# A nanobody against a deazaflavin-dependent oxidoreductase

A tryptophan just past the end of a strand is the landmark of this site, with a second tryptophan, a tyrosine and acidic side chains nearby. The target is a nitroreductase family deazaflavin-dependent oxidoreductase from Candidatus Rokubacteria bacterium, possibly a single domain of that protein. The binder is a nanobody of 126 residues. Nothing here comes from experiment: all structures and binding effects are computational predictions.

Target sequence: MLTPDAEPQFLYLTTTGRRTGEAREIEIWFTALDAQAATTPPATRFYVVAEHGENAGWVRNLRADPAVTVRVGERRFGARARVVATTERLYDRVRASMIAKYGWGDGLVVELAPDA

Starting nanobody: QVQLQESGGGLVQAGGSLRLSCAASERISDLFTVGWFRQGPGKEREFAAAIFMRADRTYYADSVKGRFTISRDNDKNTVYLQMNSLKPDDTAVYYCAAAERPLPTGLRDPDKYDYWGQGTQVTVSS

Structure prediction before any mutation:
């Protein structure tokens, strides 16, 4: 079941090129999940999946510099990127949400947590 | 080995409607994405619409959103593009395309699609 923040079909992720220092933007499938209610206020976080895992250039970029810029719909914001381990329960939540949205969710999961 | 054949093109007055069909030679349920691209006179081939075969979701280019609807009939191995409120700028050859793999970062890139039809001409007169 998708939240309203997951209604757009694409997220635009800007990472810093690890070799050039220049901004690089990609258009990518994504989903959005609300943070657990134990933390207040609840905050929506965004998730993208790398089909090719660590071999994706944008993954390597955010490993080197996890400060990224995200655009979803009309919103543009800074975020911090984190790889979600396959042992985390969150991994399964993201995978299920991606499958519901696109019919696919297999890969390396990256959480994009808005700075604000 | 999937063969795609478009049909339903033709000449229509502005404001009119057409429905395009994309018939597949084999089971479309084995595909991840079926999309429609179009190429207008003197223009590059551009993305119009896609349907994700393993989810109940569709995506549209901004230029056609609200006017075009993509749908499918798995029993007939066919994907449709219903085109309403047609404009002269919609004049193009319309191509059906399909991908066997997910396209998380290439949905609108024609080079990422594995199979293509031969195209059907849509002409919208003013």
């Amino acid at each position: 079941m998708l939240t309203p923040d997951a209604e757009p079909q694409f997220l635009y992720l800007t990472t810093t090129g690890r070799r050039t220092g220049e901004a690089r933007e990609i258009e990518i499938w994504f989903t959005a999940l609300d943070a657990q209610a134990a933390t207040t206020p609840p905050a929506t976080r965004f998730y993208v999946v790398a089909e090719h895992g660590e071999n994706a250039g944008w993954v390597r970029n955010l490993r080197a510099d996890p400060a990224v810029t995200v655009r979803v719909g009309e919103r543009r914001f800074g975020a911090r990127a984190r790889v979600v381990a396959t042992t985390e329960r969150l991994y399964d939540r993201v995978r299920a949400s991606m499958i519901a949205k696109y019919g696919w969710g297999d890969g390396l999961v990256v959480e994009l947590a808005p700075d604000a | 080995q999937v063969q795609l054949q478009e049909s339903g093109g033709g000449l229509v007055q502005a404001g009119g409607s057409l429905r395009l069909s994309c018939a597949a030679s084999e089971r479309i349920s084995d595909l991840f994405t079926v999309g429609w691209f179009r190429q207008g006179p003197g223009k590059e081939r551009e993305f119009a619409a896609a349907i994700f075969m393993r989810a109940d979701r569709t995506y549209y280019a901004d230029s056609v959103k609200g006017r075009f609807t993509i749908s499918r009939d798995n029993d007939k191995n066919t994907v449709y593009l219903q085109m309403n409120s047609l404009k002269p700028d919609d004049t193009a050859v319309y191509y059906c395309a399909a991908a066997e793999r997910p396209l998380p970062t290439g949905l609108r890139d024609p080079d990422k699609y594995d199979y293509w039809g031969q195209g059907t001409q849509v002409t919208v007169s003013s």

Residues are numbered sequentially along each chain, without an antibody numbering scheme. The landmark tryptophan is target W29. Every substitution is made in the binder and compared with the baseline, the best design so far.

## CDR2 and CDR3 around the target's aromatic residues

Problem: Binder A55, in CDR2, rests against target Y102. What does A55→G do?

Solution: Predicted binding is about the same, and the baseline stays. Glycine makes no steady target contact, so the alanine methyl appears to contribute little net benefit in this design.

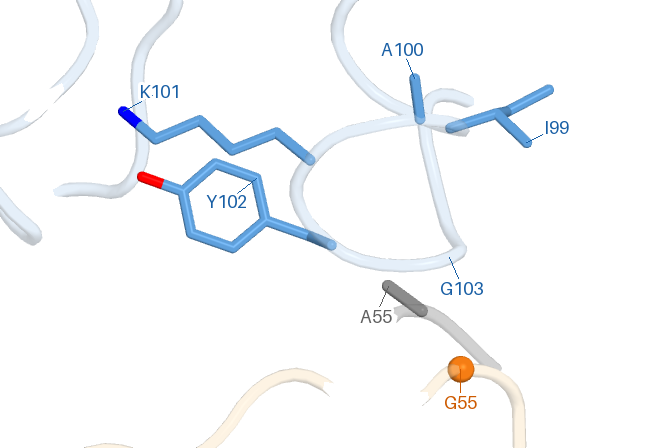
A55→G near target K101, Y102 and G103, with the old side chain gray, the new one orange and target residues blue. In every panel, a dashed line is a polar contact in that particular model; the text goes by what most predictions agree on, which may be fewer bonds.

Problem: In CDR3, binder T105 lies against target I28. How does T105→I fare?

Solution: The predicted stability of the complex is essentially unchanged, so threonine remains. Isoleucine touches target I28 and also reaches target W58. The extra hydrophobic contact may merely offset the loss of the hydroxyl.

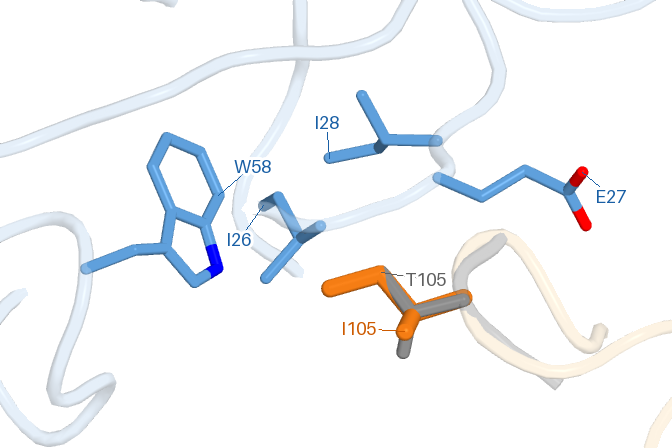
T105→I with target I26, E27, I28 and W58.

Problem: Binder P102, in CDR3, nestles against target W29 and W104. What follows from P102→I?

Solution: The substitution is predicted to destabilize the complex severely and is dropped. No reliable bound arrangement emerges, so there are no new contacts to inspect. Proline restricts the backbone and offers a compact ring to aromatic surfaces, and a branched hydrophobic residue probably cannot do both jobs.

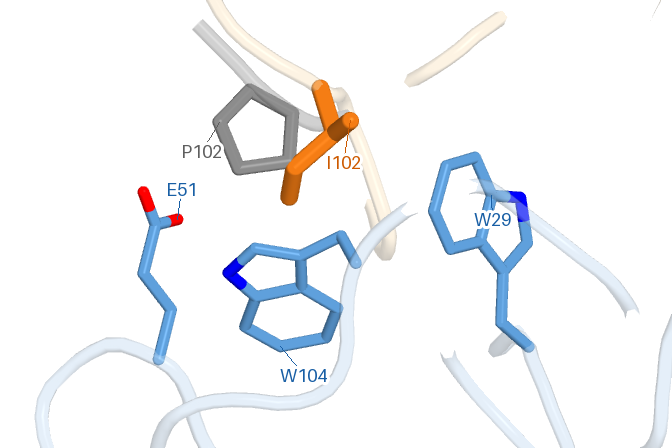
P102→I with target W29, E51 and W104.

Problem: The same proline, against the target tryptophans, also lies near target E51. What about P102→R?

Solution: This design is predicted to impair binding greatly, and its placement on the target is uncertain. Arginine can in principle pair with a carboxylate or stack on tryptophan, but the two replacements together suggest that proline's shape or rigidity is what counts. P102 stays.

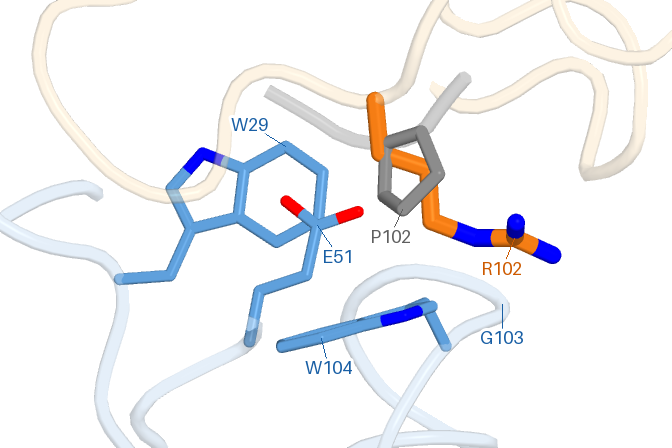
P102→R with target W29, E51, G103 and W104.

Problem: Binder P104, also in CDR3, touches target W29 and W104 and forms a main-chain hydrogen bond with that W29. What is the effect of P104→A?

Solution: Little change in binding is predicted, and the baseline holds. Alanine keeps the hydrogen bond and the tryptophan contacts, while binder F52 gains contact with target Q9. A small side chain seems sufficient here, even without the ring.

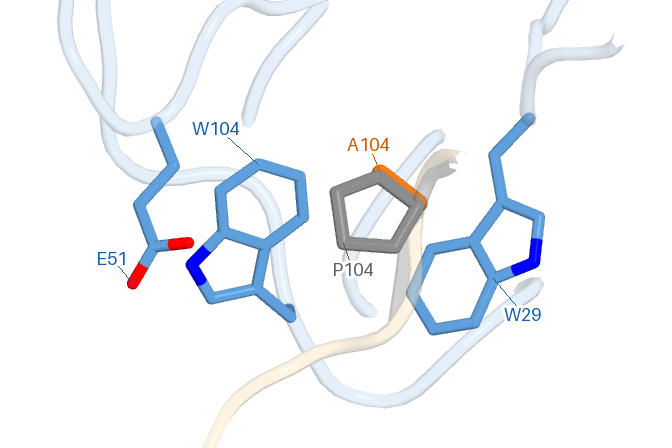
P104→A with target W29, E51 and W104.

Problem: Binder R57, in CDR2, leans on target K101. How does the complex respond to R57→G?

Solution: Its predicted stability hardly moves, so arginine is retained. Glycine only grazes target K101. Contact between positively charged side chains may be worth little, with repulsion cancelling the benefit of packing.

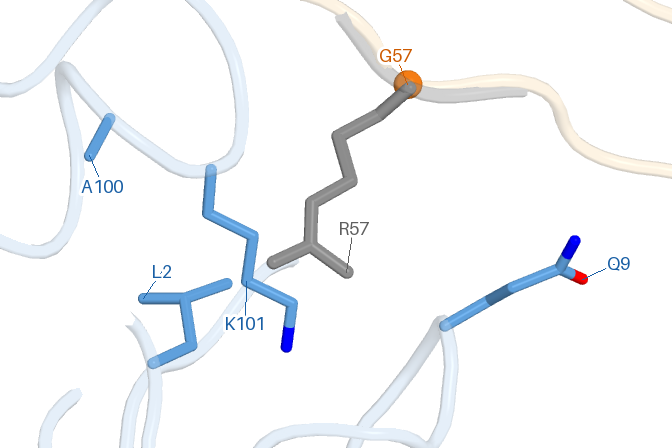
R57→G with target Q9, A100 and K101.

## CDR1 and the contact with the target's G103 loop

Problem: Binder L31, in CDR1, has no steady contact with the target. What does L31→D do?

Solution: It is predicted to improve binding, and this design becomes the baseline. D31 makes no steady target contact either, but its surroundings change. Binder R54 gains a hydrogen bond to the backbone of target G103, binder R57 meets target Y102, and binder Y59 meets target W29. Binder L107 loses touch with target F10. The effect is presumably indirect, perhaps through the positioning of neighbouring loops, though the contacts do not reveal how.

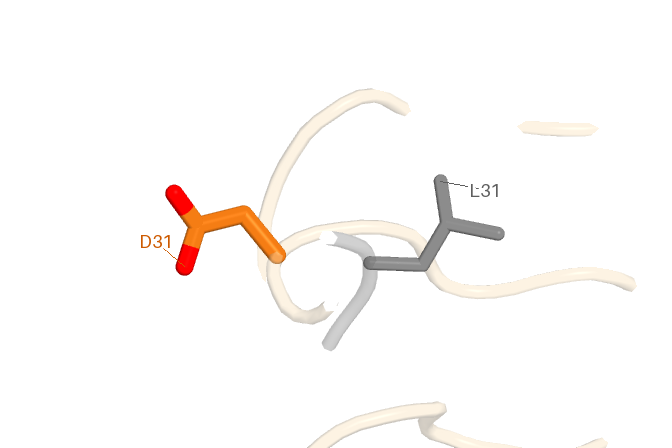
L31→D, with no target residue close enough to be drawn.

Problem: Binder R54, in CDR2, now lies against target G103 and hydrogen-bonds to its backbone. What happens with R54→V?

Solution: Valine is predicted to destabilize the complex and is not kept. It scarcely reaches target G103, although binder L107 regains target F10. A short side chain with no hydrogen-bond donor cannot replace arginine's link to the backbone, which likely accounts for the loss.

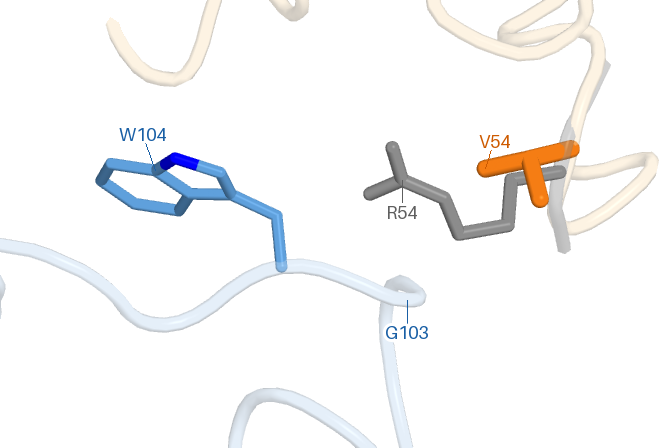
R54→V with target G103 and W104.

## CDR3 along the target strand

Problem: In this baseline, binder P104 contacts target W29, E51 and W104, still with its main-chain bond to W29. How does P104→M compare?

Solution: The prediction is that it impairs binding, so proline stays. Methionine keeps those interactions and reaches target V49. Binder R57 and G106 gain hydrogen bonds to the backbones of target A100 and E27, respectively. Binder R54, however, trades its bond to target G103 for contact with target W104. Since alanine is tolerated, the longer side chain may be pushing the interface into a less favorable fit.

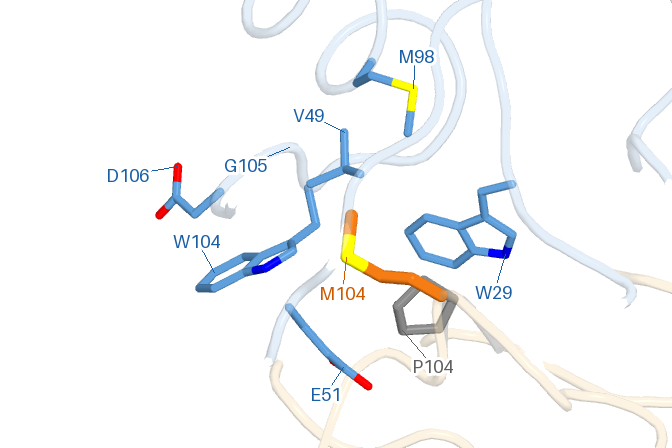
P104→M with target W29, V49, E51 and W104.

Problem: Binder R108, in CDR3, lies alongside target E27 and forms a salt bridge with it. What is the result of R108→L?

Solution: Leucine is predicted to destabilize the complex, and the baseline stands. It still touches target E27 but cannot pair with its charge. New contacts from binder Y59 to target Y102 and binder L107 to target F10 apparently do not make up for the salt bridge.

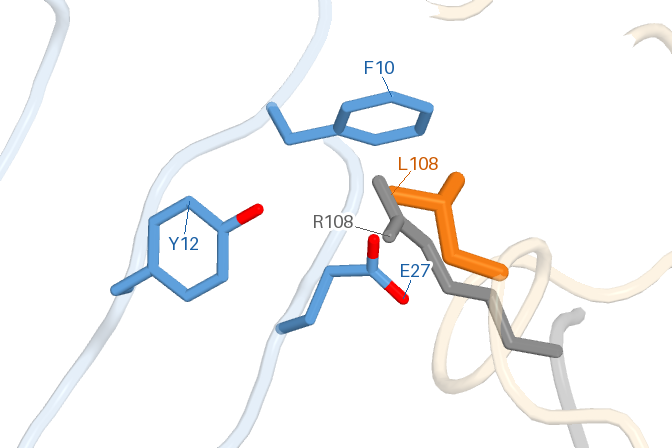
R108→L with target F10, Y12 and E27.

Problem: Tyrosine offers a ring and a hydroxyl in place of that salt bridge to target E27. How does R108→Y fare?

Solution: It is predicted to impair binding severely and is discarded. No dependable model of the complex results. Like leucine, tyrosine lacks the positive charge, and its rigid bulk may add a problem of fit.

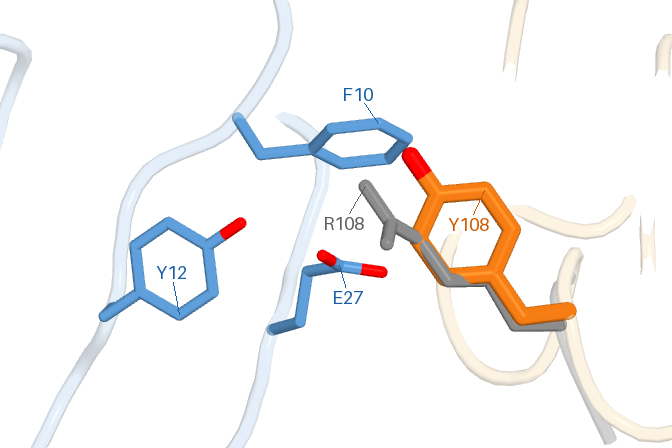
R108→Y with target F10, Y12 and E27.

## CDR2 and neighbouring CDR1

Problem: Binder R54 touches target G103 and hydrogen-bonds to its backbone. What does R54→D do?

Solution: The charge reversal is predicted to destabilize the complex greatly, so arginine remains. The binding mode is too uncertain to describe. Aspartate, like valine, is short and cannot donate to a backbone carbonyl, and its negative charge may be repelled by such an oxygen.

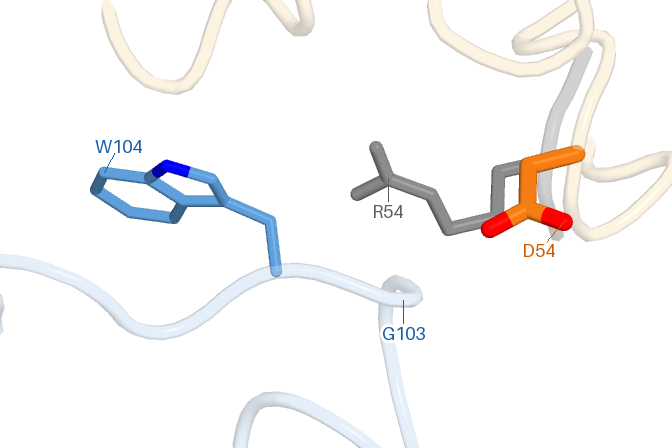
R54→D with target G103 and W104.

Problem: Binder R57 now rests on target K101 and Y102, at the end of a helix. What comes of R57→Q?

Solution: Glutamine is predicted to stabilize the complex and joins D31 in the baseline. It hydrogen-bonds to the backbone of target K101, while binder F52 loses contact with target G103. Removing the charge with glycine makes no clear difference in the starting design, so the advantage plausibly comes from a neutral amide that can also form a hydrogen bond.

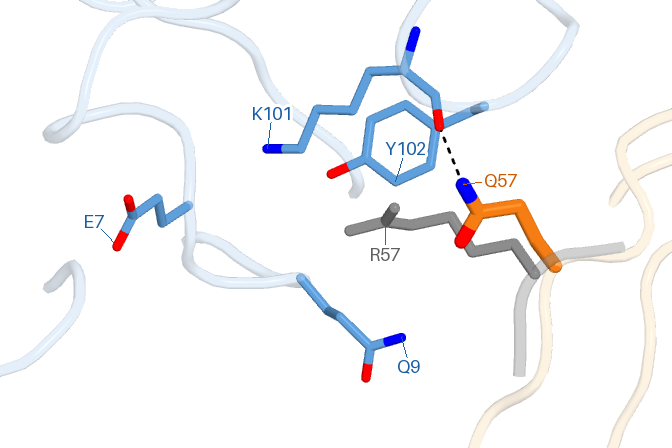
R57→Q with target Q9, K101 and Y102.

Problem: Binder I28, in CDR1, makes no steady target contact. What is the effect of I28→T?

Solution: Predicted binding stays about level, and isoleucine is retained. Threonine also has no lasting contact with the target, consistent with a position that has little bearing on the interface.

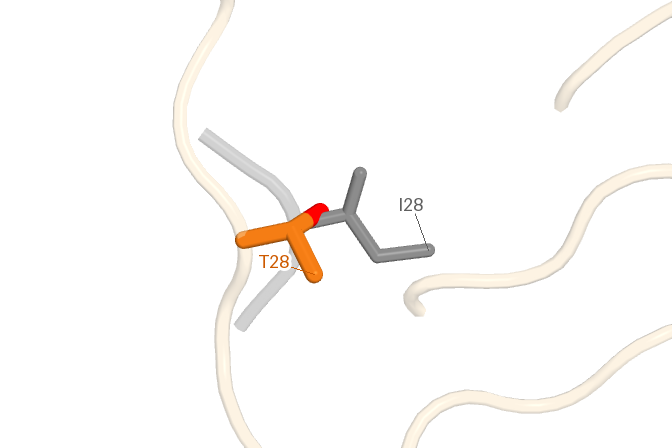
Binder I28→T, with no target residue near enough to be drawn.

Problem: Binder A55 still sits against target Y102. What does A55→G do in a baseline carrying L31→D + R57→Q?

Solution: This time it is predicted to improve binding, and it is carried forward. G55 only brushes target Y102 and G103. Binder F52 recovers contact with target G103, binder Q57 gains a hydrogen bond to target Q9, and binder R108 lies more closely against target E27. Glycine's small size or backbone freedom may let CDR2 settle. The benefit appears to depend on the earlier substitutions, though these designs cannot say on which.

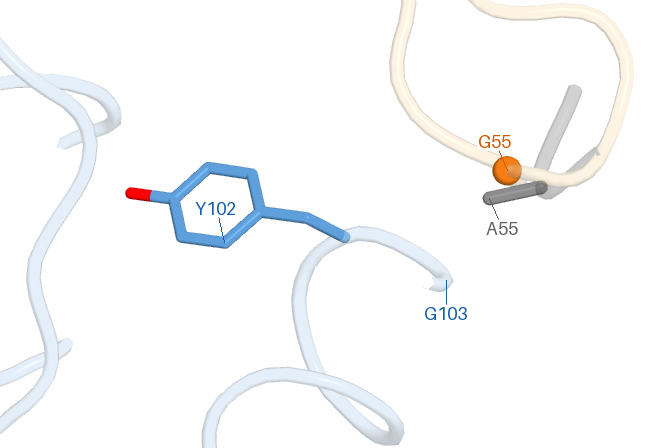
A55→G with target Y102 and G103.

Problem: Binder F52, in CDR2, fits against target W29, G103 and W104. How does F52→Y compare?

Solution: The added hydroxyl is predicted to impair binding, and phenylalanine stays. Of those contacts, tyrosine keeps only target W29. Binder Q57 loses its hydrogen bonds to target Q9 and K101 and bonds to the backbone of target Y102 instead, while binder R54 gains packing against target G103. The hydroxyl probably fits poorly in this largely nonpolar spot and shifts the loop.

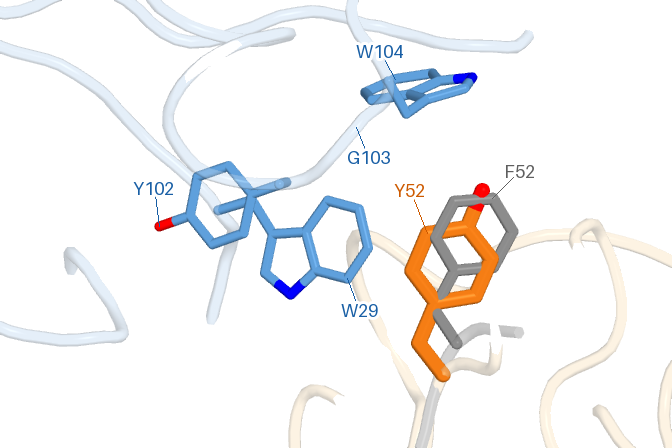
F52→Y with target W29, Y102, G103 and W104.

## CDR3 beside target E51

Problem: Binder P104 touches target W29, E51 and W104 and bonds to the main chain of W29. What happens with P104→I?

Solution: Isoleucine is predicted to destabilize the complex severely and is not adopted. It preserves those interactions and adds target I28, and binder Y59 reaches target Y102. Yet hydrogen bonds disappear between binder Q57 and target Q9, and between binder T105 and the backbone of target E27. Taken with alanine and methionine, this suggests a tight space in which bulk, especially branching near the backbone, disturbs the fit.

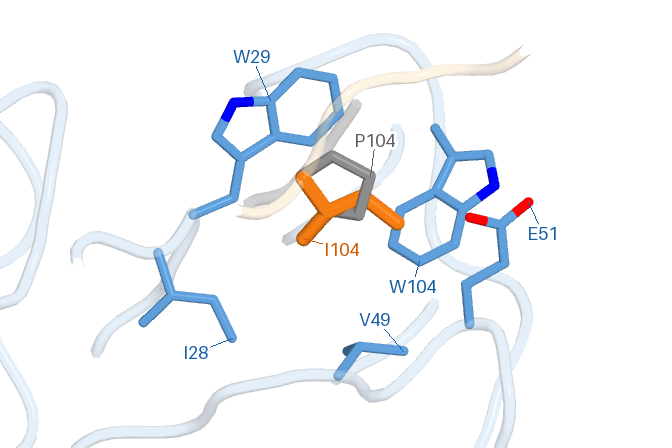
P104→I with target I28, W29, E51 and W104.

Problem: Binder R101, in CDR3, forms a salt bridge with target E51. What does R101→A do?

Solution: It is predicted to impair binding, so the baseline is unchanged. Alanine has no steady target contact, and the missing charge pair is the likely cause.

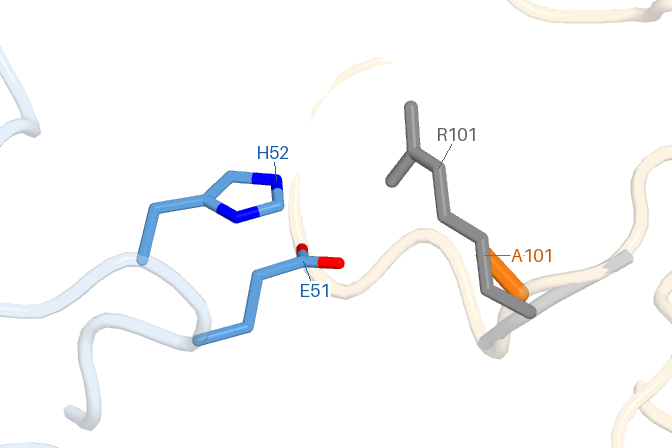
R101→A with target E51 and H52.

## The whole interface

The best design carries L31→D + A55→G + R57→Q. It is predicted to improve binding greatly over the starting nanobody, and its interface is modelled with confidence.

Final nanobody: QVQLQESGGGLVQAGGSLRLSCAASERISDDFTVGWFRQGPGKEREFAAAIFMRGDQTYYADSVKGRFTISRDNDKNTVYLQMNSLKPDDTAVYYCAAAERPLPTGLRDPDKYDYWGQGTQVTVSS

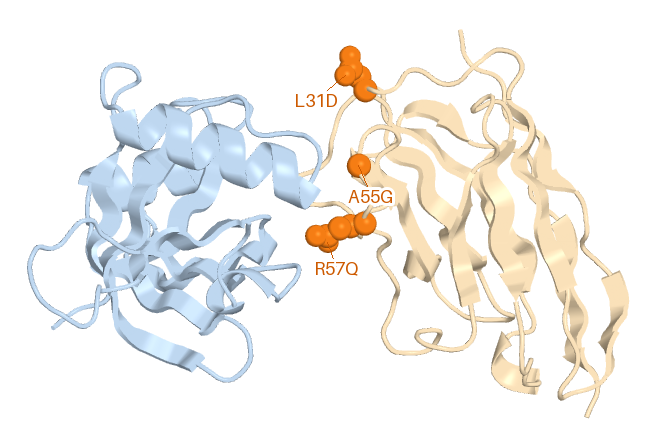
The whole final complex, with the target pale blue, the binder pale orange and the side chains that differ from the start as orange spheres.

The predictions favor a close fit around target W29 and W104: phenylalanine at binder position 52, proline at 102, and a small residue at 104, where proline or alanine serves. Binder P104 and T105 hydrogen-bond to the backbones of target W29 and E27, respectively. Binder Y59 covers target Q9, F10 and W29, although no substitution tests its contribution.

Around this core, they favor arginines at binder positions 101 and 108 to pair with target E51 and E27, and another at 54 to reach the backbone of target G103. Binder position 57 suits a neutral glutamine that bonds to target Q9 and the backbone of target K101. Aspartate at binder position 31 seems to help indirectly, as does glycine at 55 once D31 and Q57 are present.

The predictions disfavor replacing binder P102 or any of those arginines, adding a hydroxyl to binder F52, and enlarging binder position 104. Extra hydrophobic contact brings no predicted gain at binder positions 104 and 105, so a fit that preserves the hydrogen bonds and salt bridges appears to matter more.